Interface edits in a minibinder against an anti-sigma-factor antagonist

The starting design is a 77-residue helical minibinder that rests mainly by its first and third helices on a largely helical face of its target, an anti-sigma-factor antagonist from Betaproteobacteria. All structures and effects described here are computed predictions, not measurements.

Target sequence: MISHDVDNGIYRVKVEGEMTIYHALEHKQALLECLGHCTEMEINLSGVSEMDTTGFQLLVLAKREAEKIGRPMRLVKHSPATLEVMDLFHMAAYFGDPVVMP

Starting design: SKEDIKELYFMLLDEFKEIKSKSKLKKLFKGNKDRLDRLKKKFNLDKRIVKKLPDEGKDEILKEIDKFIEEIEKIVQ

Folding the sequences together gives this model.
């Protein structure tokens, strides 16, 4: 599930549950919709219970889209599942977040 | 539509390859057996999840996962 709060154009997005190919179409739609309305987007992954490579690749897609439209996107919290993937690909710095356990 | 899942997977893979080129993947995995084993375990998870999808398109996704693992193995060998 993806939910958000808005604070002066800053979209504070939270992802809960599995971030996998099962949910990739709905997750893509939700993230890109938020991105299209935001001035800045923060993504909280602390509720992510499982992440496959599709879930990770979706974050890469969203970050690249954010760069194309000039709207900052960063990951602000992680779960054990998301940290494992970020470490596997050495991608924490790409998303502008510190490597921190939630 | 039924093609959306396959099209999404290939689009995501293309976006990833723009960020992690062959030279970057080589730097990340070459000479690091533990990290390569972790990568293979992660893709085995991908394959298990894909096998549970509706029949259409999943066989092509599974073949592409195997192809990508093979490409990485060639790059790091």
């Amino acid at each position: 599930m993806i939910s958000h709060d808005v604070d002066n154009g800053i979209y504070r997005v939270k992802v809960e549950g599995e971030m996998t190919i099962y949910h990739a179409l709905e997750h893509k739609q939700a993230l890109l919709e938020c991105l299209g309305h935001c001035t800045e987007m923060e993504i909280n992954l602390s509720g992510v219970s499982e992440m496959d490579t599709t879930g990770f690749q979706l974050l890469v897609l969203a970050k690249r889209e954010a760069e194309k439209i000039g709207r900052p996107m960063r990951l602000v919290k992680h779960s054990p599942a998301t940290l494992e993937v970020m470490d596997l690909f050495h991608m924490a710095a790409y998303f502008g977040d510190p490597v921190v356990m939630p | 539509s039924k093609e959306d899942i396959k099209e999404l997977y290939f689009m995501l893979l293309d976006e990833f390859k723009e960020i992690k080129s062959k030279s970057k993947l080589k730097k990340l995995f070459k000479g690091n057996k533990d990290r390569l084993d972790r990568l293979k375990k992660k893709f085995n998870l991908d394959k298990r999840i894909v096998k549970k999808l509706p029949d259409e398109g999943k066989d092509e996704i599974l073949k592409e996962i195997d192809k990508f693992i093979e490409e990485i193995e060639k790059i790091v060998q």

On binder helix 1, Leu8, Leu12, Phe16 and Ile19 follow a hydrophobic track from target Leu25 through Leu61 to Met91, while binder Glu15 and Glu18 pair with target Arg64. Helix 2 reaches target Phe89. Helix 3 runs from target Leu88 and Glu84, across the Glu50 to Asp52 loop, to Ile21 and Tyr22. Each mutant is made from and compared with the reference, the best design so far.

1. For K42L, the prediction is a neutral change. Binder Lys42, on helix 3, forms a salt bridge with target Glu84 and a hydrogen bond to the Met51 backbone. Leucine gives up both but adds contact with target Asp52 and Phe89, which may compensate. The starting design remains the reference.

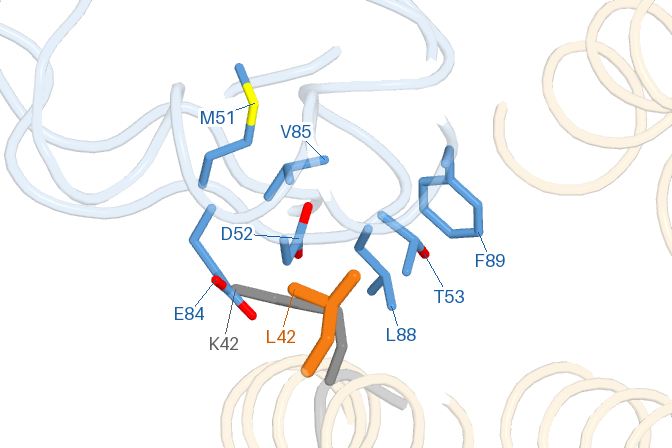
K42L beside target Met51, Asp52, Glu84 and Phe89, with the old side chain gray, the new one orange and target residues blue. Here and below, any dashes link polar atoms that lie close in one sampled model; only those that persist from model to model count as bonds in the text.

2. If the binder is given L8Q, it is expected to bind worse. Leu8 lies against target Ala24, Leu25 and Lys28, whereas glutamine makes only a hydrogen bond to Lys28. That bond seems a poor exchange for nonpolar packing.

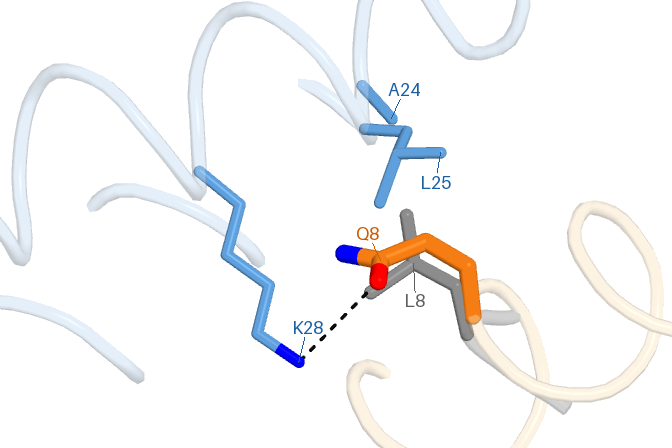
L8Q beside target Ala24, Leu25 and Lys28.

3. Mutant L12Q is modelled as a severely compromised binder. Glutamine still meets target Gln57 and Leu58 but loses Leu61, and binder Lys42 loses its bridge to target Glu84. An amide is probably costly to bury among leucines.

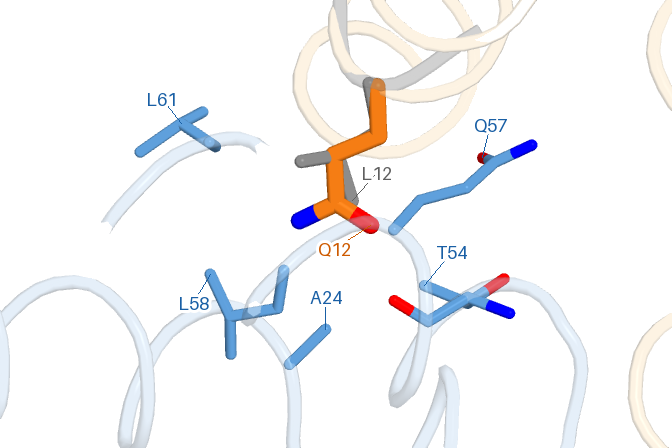
L12Q beside target Gln57, Leu58 and Leu61.

4. Set against the reference, F29N is predicted to underperform by a wide margin. Phe29, on binder helix 2, contacts target Phe89. The mutant cannot be placed reliably, so its contacts are unknown, but the ring may support both the interface and the binder's fold.

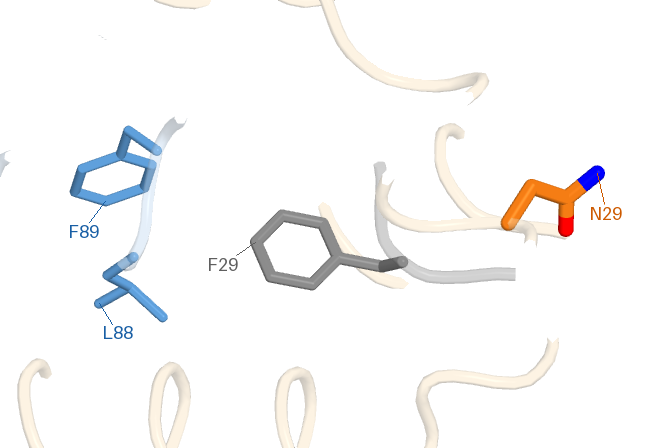
F29N laid onto the earlier design's pose, beside target Leu88 and Phe89.

5. Introduced into this binder, K42W is a predicted setback. Tryptophan keeps the hydrogen bond to target Met51 and extends to Phe56 and Phe89, but cannot form the salt bridge with Glu84. Binder Arg35 also loses its hydrogen bond to target His90. The wider packing apparently does not repay these losses.

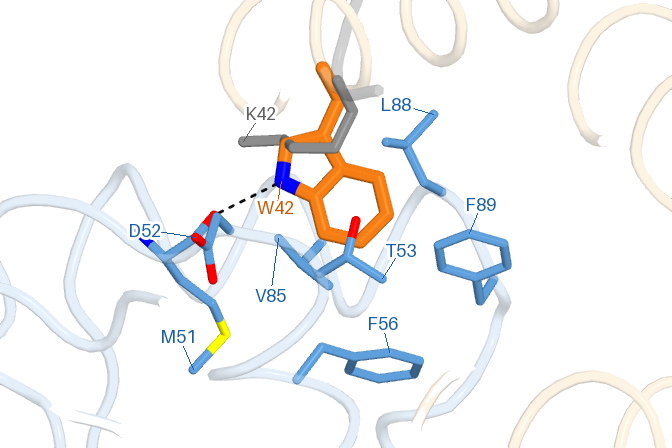
K42W beside target Met51, Phe56 and Phe89.

6. What F29G produces is much weaker predicted binding. Glycine removes the ring that met target Phe89, and again no dependable placement emerges. Together with the asparagine result, this suggests a need for hydrophobic bulk, though glycine may also loosen the helix.

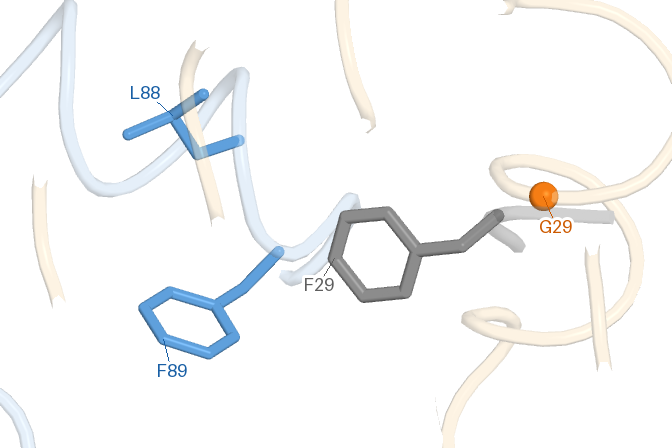
F29G beside target Leu88 and Phe89.

7. For D46S with L53M, the prediction is an improvement. Binder Asp46 hydrogen-bonds to target Thr53 but sits close to the similarly charged Asp52. Serine instead hydrogen-bonds to Asp52, plausibly relieving repulsion. In the following binder loop, Met53 keeps target Tyr22 and releases Ile21, which binder Ile61 now touches, and binder Glu3 gains a salt bridge to target Lys28. The edits' contributions cannot be separated, and both enter the reference.

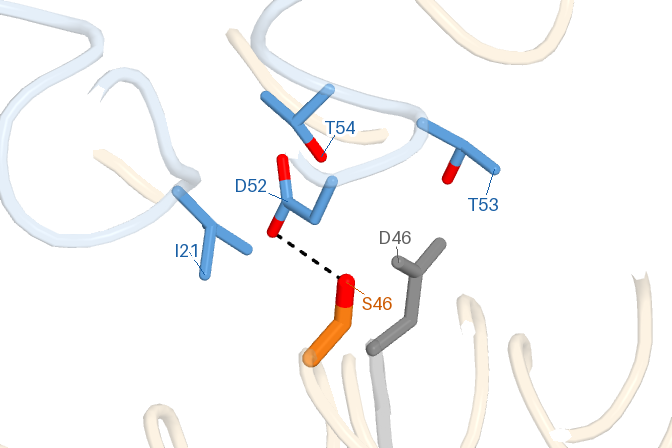
D46S beside target Asp52 and Thr53.

8. Given E15L, the binder is expected to bind worse. In this reference, Glu15 only grazes target Gln57 and Arg64. Leucine settles against target Thr53 and Gln57, while contacts shift along helix 1 and the bridge from binder Glu3 disappears. The nonpolar side chain may draw the helix out of position.

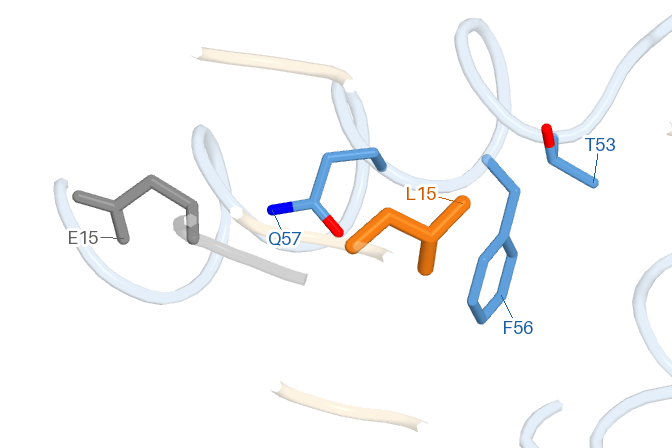
E15L beside target Thr53, Phe56 and Gln57, with the old binder laid onto the new pose.

9. The mutant carrying L28I and R38E is modelled as a greatly compromised binder. Ile28 retains leucine's contacts with target Phe89 and His90. Glu38 loses arginine's salt bridge to target Asp87, backbone hydrogen bond to Glu84 and packing against Leu88, and brings negative charge near Glu84. The charge reversal is the likelier cause, although it is not tested alone.

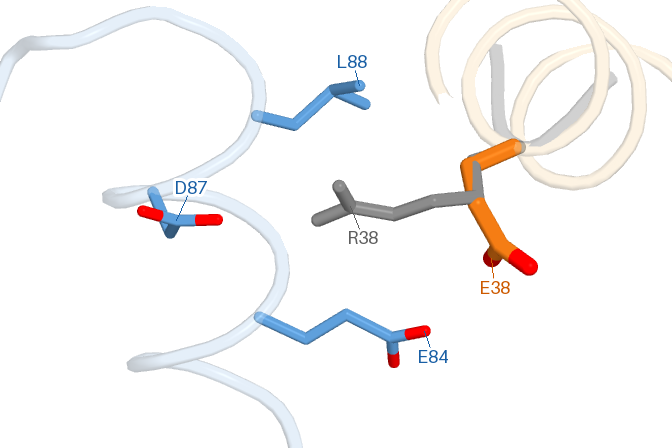
R38E beside target Glu84, Asp87 and Leu88.

10. Compared with the reference, E15R with L45V is predicted to fall far short. Arg15 reaches target Leu61 but places positive charge near Arg64 and Lys68. Binder Leu45 rests on target Glu50 and Asp52, while the shorter valine scarcely reaches Glu50. Repulsion and lost packing may both contribute.

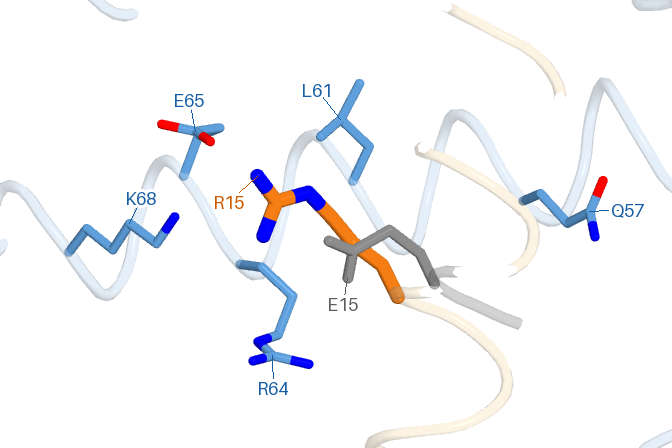
E15R beside target Leu61, Arg64 and Lys68.

11. Introduced together, F16I and S46L are a large predicted setback. They remove the ring lying against target Phe56, Gln57 and Phe89 and the hydroxyl bonded to target Asp52. The mutant's position is too uncertain to assign new contacts, and either edit could be responsible.

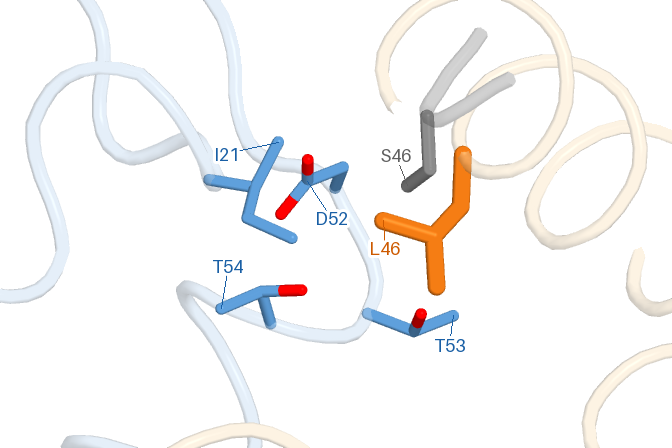
S46L beside target Ile21, Asp52 and Thr53.

12. What F43M yields is tighter predicted binding. On helix 3, methionine touches target Thr53 just as phenylalanine does, so local contacts do not explain the gain. Its flexibility may let the binder settle, since binder Ile19 now reaches target Arg64 and Tyr94 and binder Glu15 gains a backbone hydrogen bond with Arg64. The edit is carried forward.

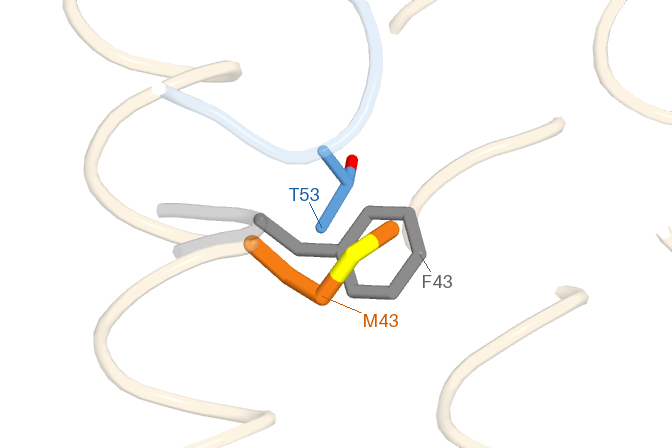
F43M beside target Thr53.

13. For D4F with L12I, the prediction is a major setback. Phe4, near the binder's N terminus, makes fuller contact with target Leu25, but binder Glu3 loses its bridge to target Lys28. Residue 12 leaves target Gln57, Leu58 and Leu61 for Ile21 and Thr54. Helix 1 appears displaced, whether by the β-branched isoleucine, the added ring or both.

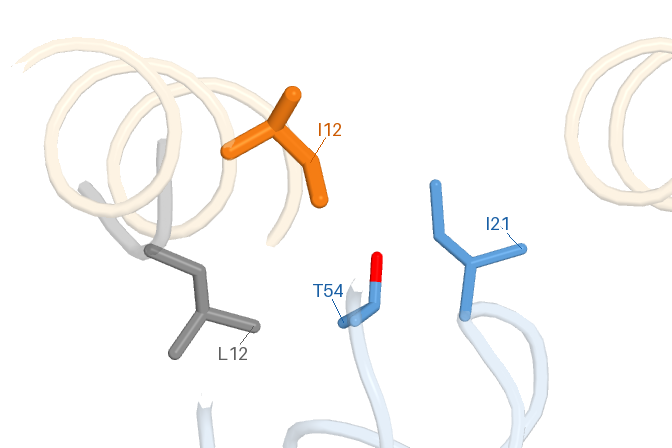
L12I beside target Ile21 and Thr54, with the old binder laid onto the new pose.

14. If the present reference is given K42L, it is expected to bind worse. Leucine makes the same contacts as in mutant 1, where it is neutral, but the lysine it replaces now bridges target Glu50 as well as Glu84. Binder Glu18 also loses its bridge to target Arg64. The same edit may cost more here because there is more to lose.

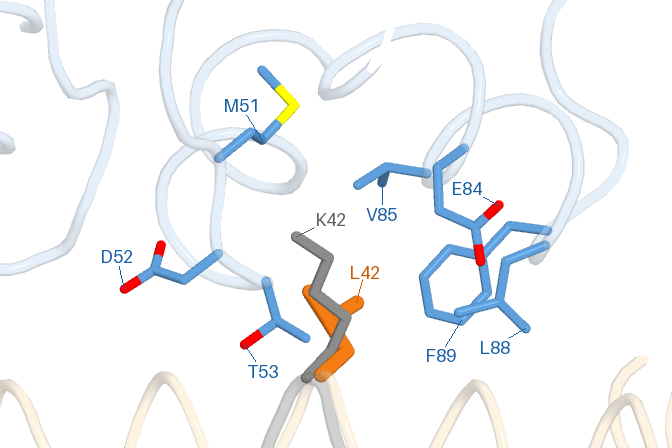
K42L beside target Asp52, Glu84, Val85 and Leu88.

15. Mutant F16K is computed to be a badly compromised binder. Phenylalanine fits against target Phe56, Gln57 and Phe89, whereas lysine finds no stable partner, and the binder's N-terminal contacts rearrange. This aromatic patch probably offers little to offset burying a charge.

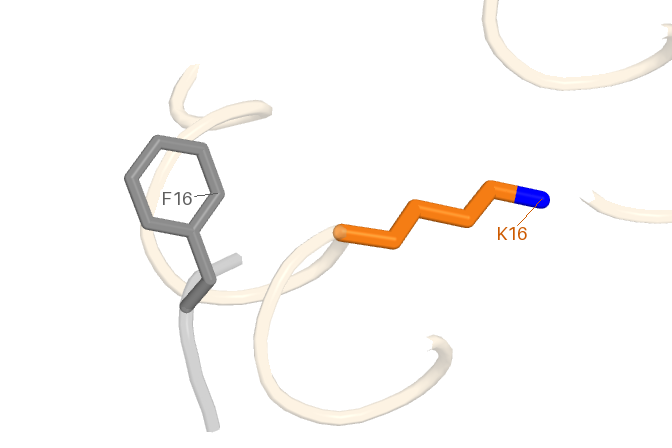
F16K with the old binder laid onto the new pose and no target residue near enough to draw.

16. Against the reference, M11R is predicted to come out ahead. On helix 1, arginine preserves methionine's contact with target Leu61, and binder Glu15 gains packing against target Arg64. The new charge also lies near target Lys28, which should be unfavorable, so the contacts do not readily explain the gain. The edit joins the reference.

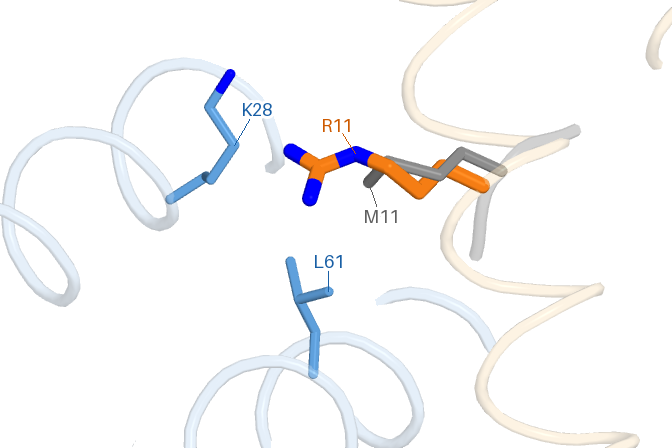
M11R beside target Lys28 and Leu61.

17. Introduced into this binder, L25F with K42L is a severe predicted setback. Binder Phe25 creates a contact from helix 2 to target Phe89. Leu42 lies against target Asp52, Thr53 and Val85 but forfeits the polar links to Met51 and Glu84. That loss echoes mutant 14, although the new ring may add strain of its own.

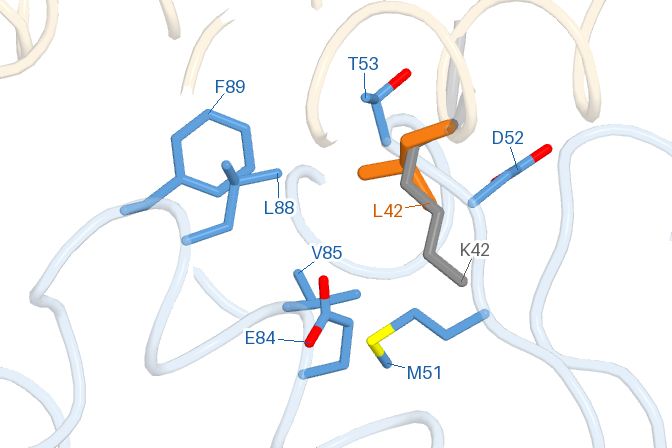
K42L beside target Met51, Thr53, Glu84 and Val85.

18. What I5K produces is weaker modelled binding. Ile5, at the start of helix 1, covers target Ile21 and Leu25. Lysine keeps Leu25 and hydrogen-bonds to the target Tyr22 backbone, but leaves Ile21, and binder Glu15 loses its bridge to target Arg64. As at position 8, a polar bond seems not to replace hydrophobic contact.

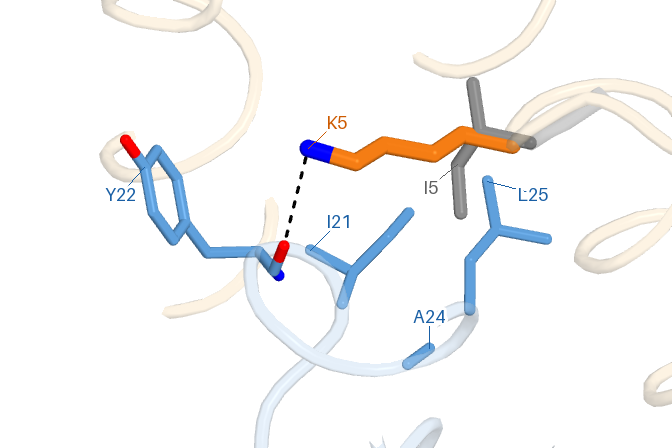
I5K beside target Ile21, Tyr22 and Leu25.

19. For M53I, the prediction is a setback. Both side chains touch target Tyr22, but binder Ser46 loses its hydrogen bond to target Asp52 and binder Lys42 its packing against target Glu84. Branching in the loop may shift helix 3. Methionine is retained.

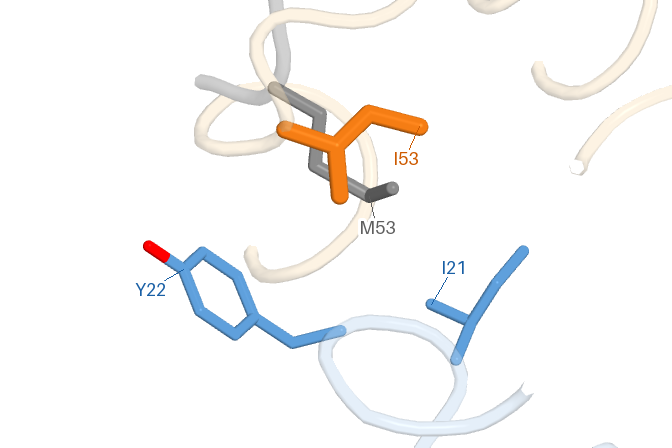
M53I beside target Ile21 and Tyr22.

The best design is mutant 16, which carries M11R, F43M, D46S and L53M. Its interface is modelled with confidence, and it is predicted to bind far better than the starting design.

Final design: SKEDIKELYFRLLDEFKEIKSKSKLKKLFKGNKDRLDRLKKKMNLSKRIVKKMPDEGKDEILKEIDKFIEEIEKIVQ

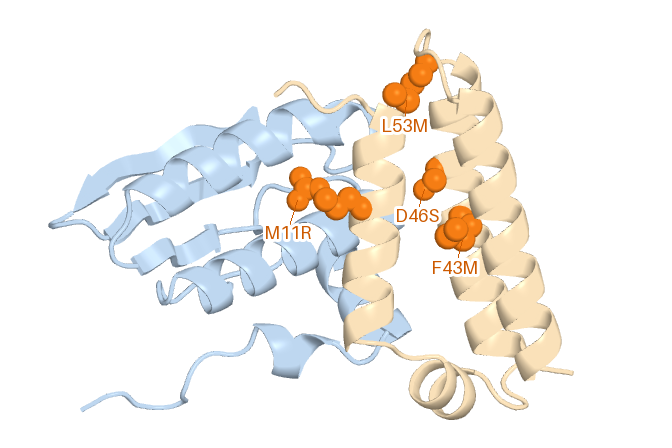
The final complex, with the target pale blue, the binder pale orange and the side chains changed by M11R, F43M, D46S and L53M as orange spheres.

Against this target, the predictions favor a hydrophobic binder face, with aliphatic side chains at positions 5, 8 and 12 covering target Ile21, Leu25, Leu58 and Leu61, and phenylalanines at 16 and 29 near target Phe89. Around that face they favor complementary charges: binder Glu15 and Glu18 toward target Arg64, and binder Arg38 and Lys42 toward target Asp87 and Glu84. They also prefer a small, neutral hydrogen-bond donor at binder position 46, facing target Asp52, in combination with methionine at 53. Methionine at 43 and arginine at 11 are favored for less evident reasons. The changes they disfavor are polar side chains in the hydrophobic face, charge reversals opposite target Arg64 or Glu84, and trading the salt bridges of binder Lys42 for extra nonpolar contact.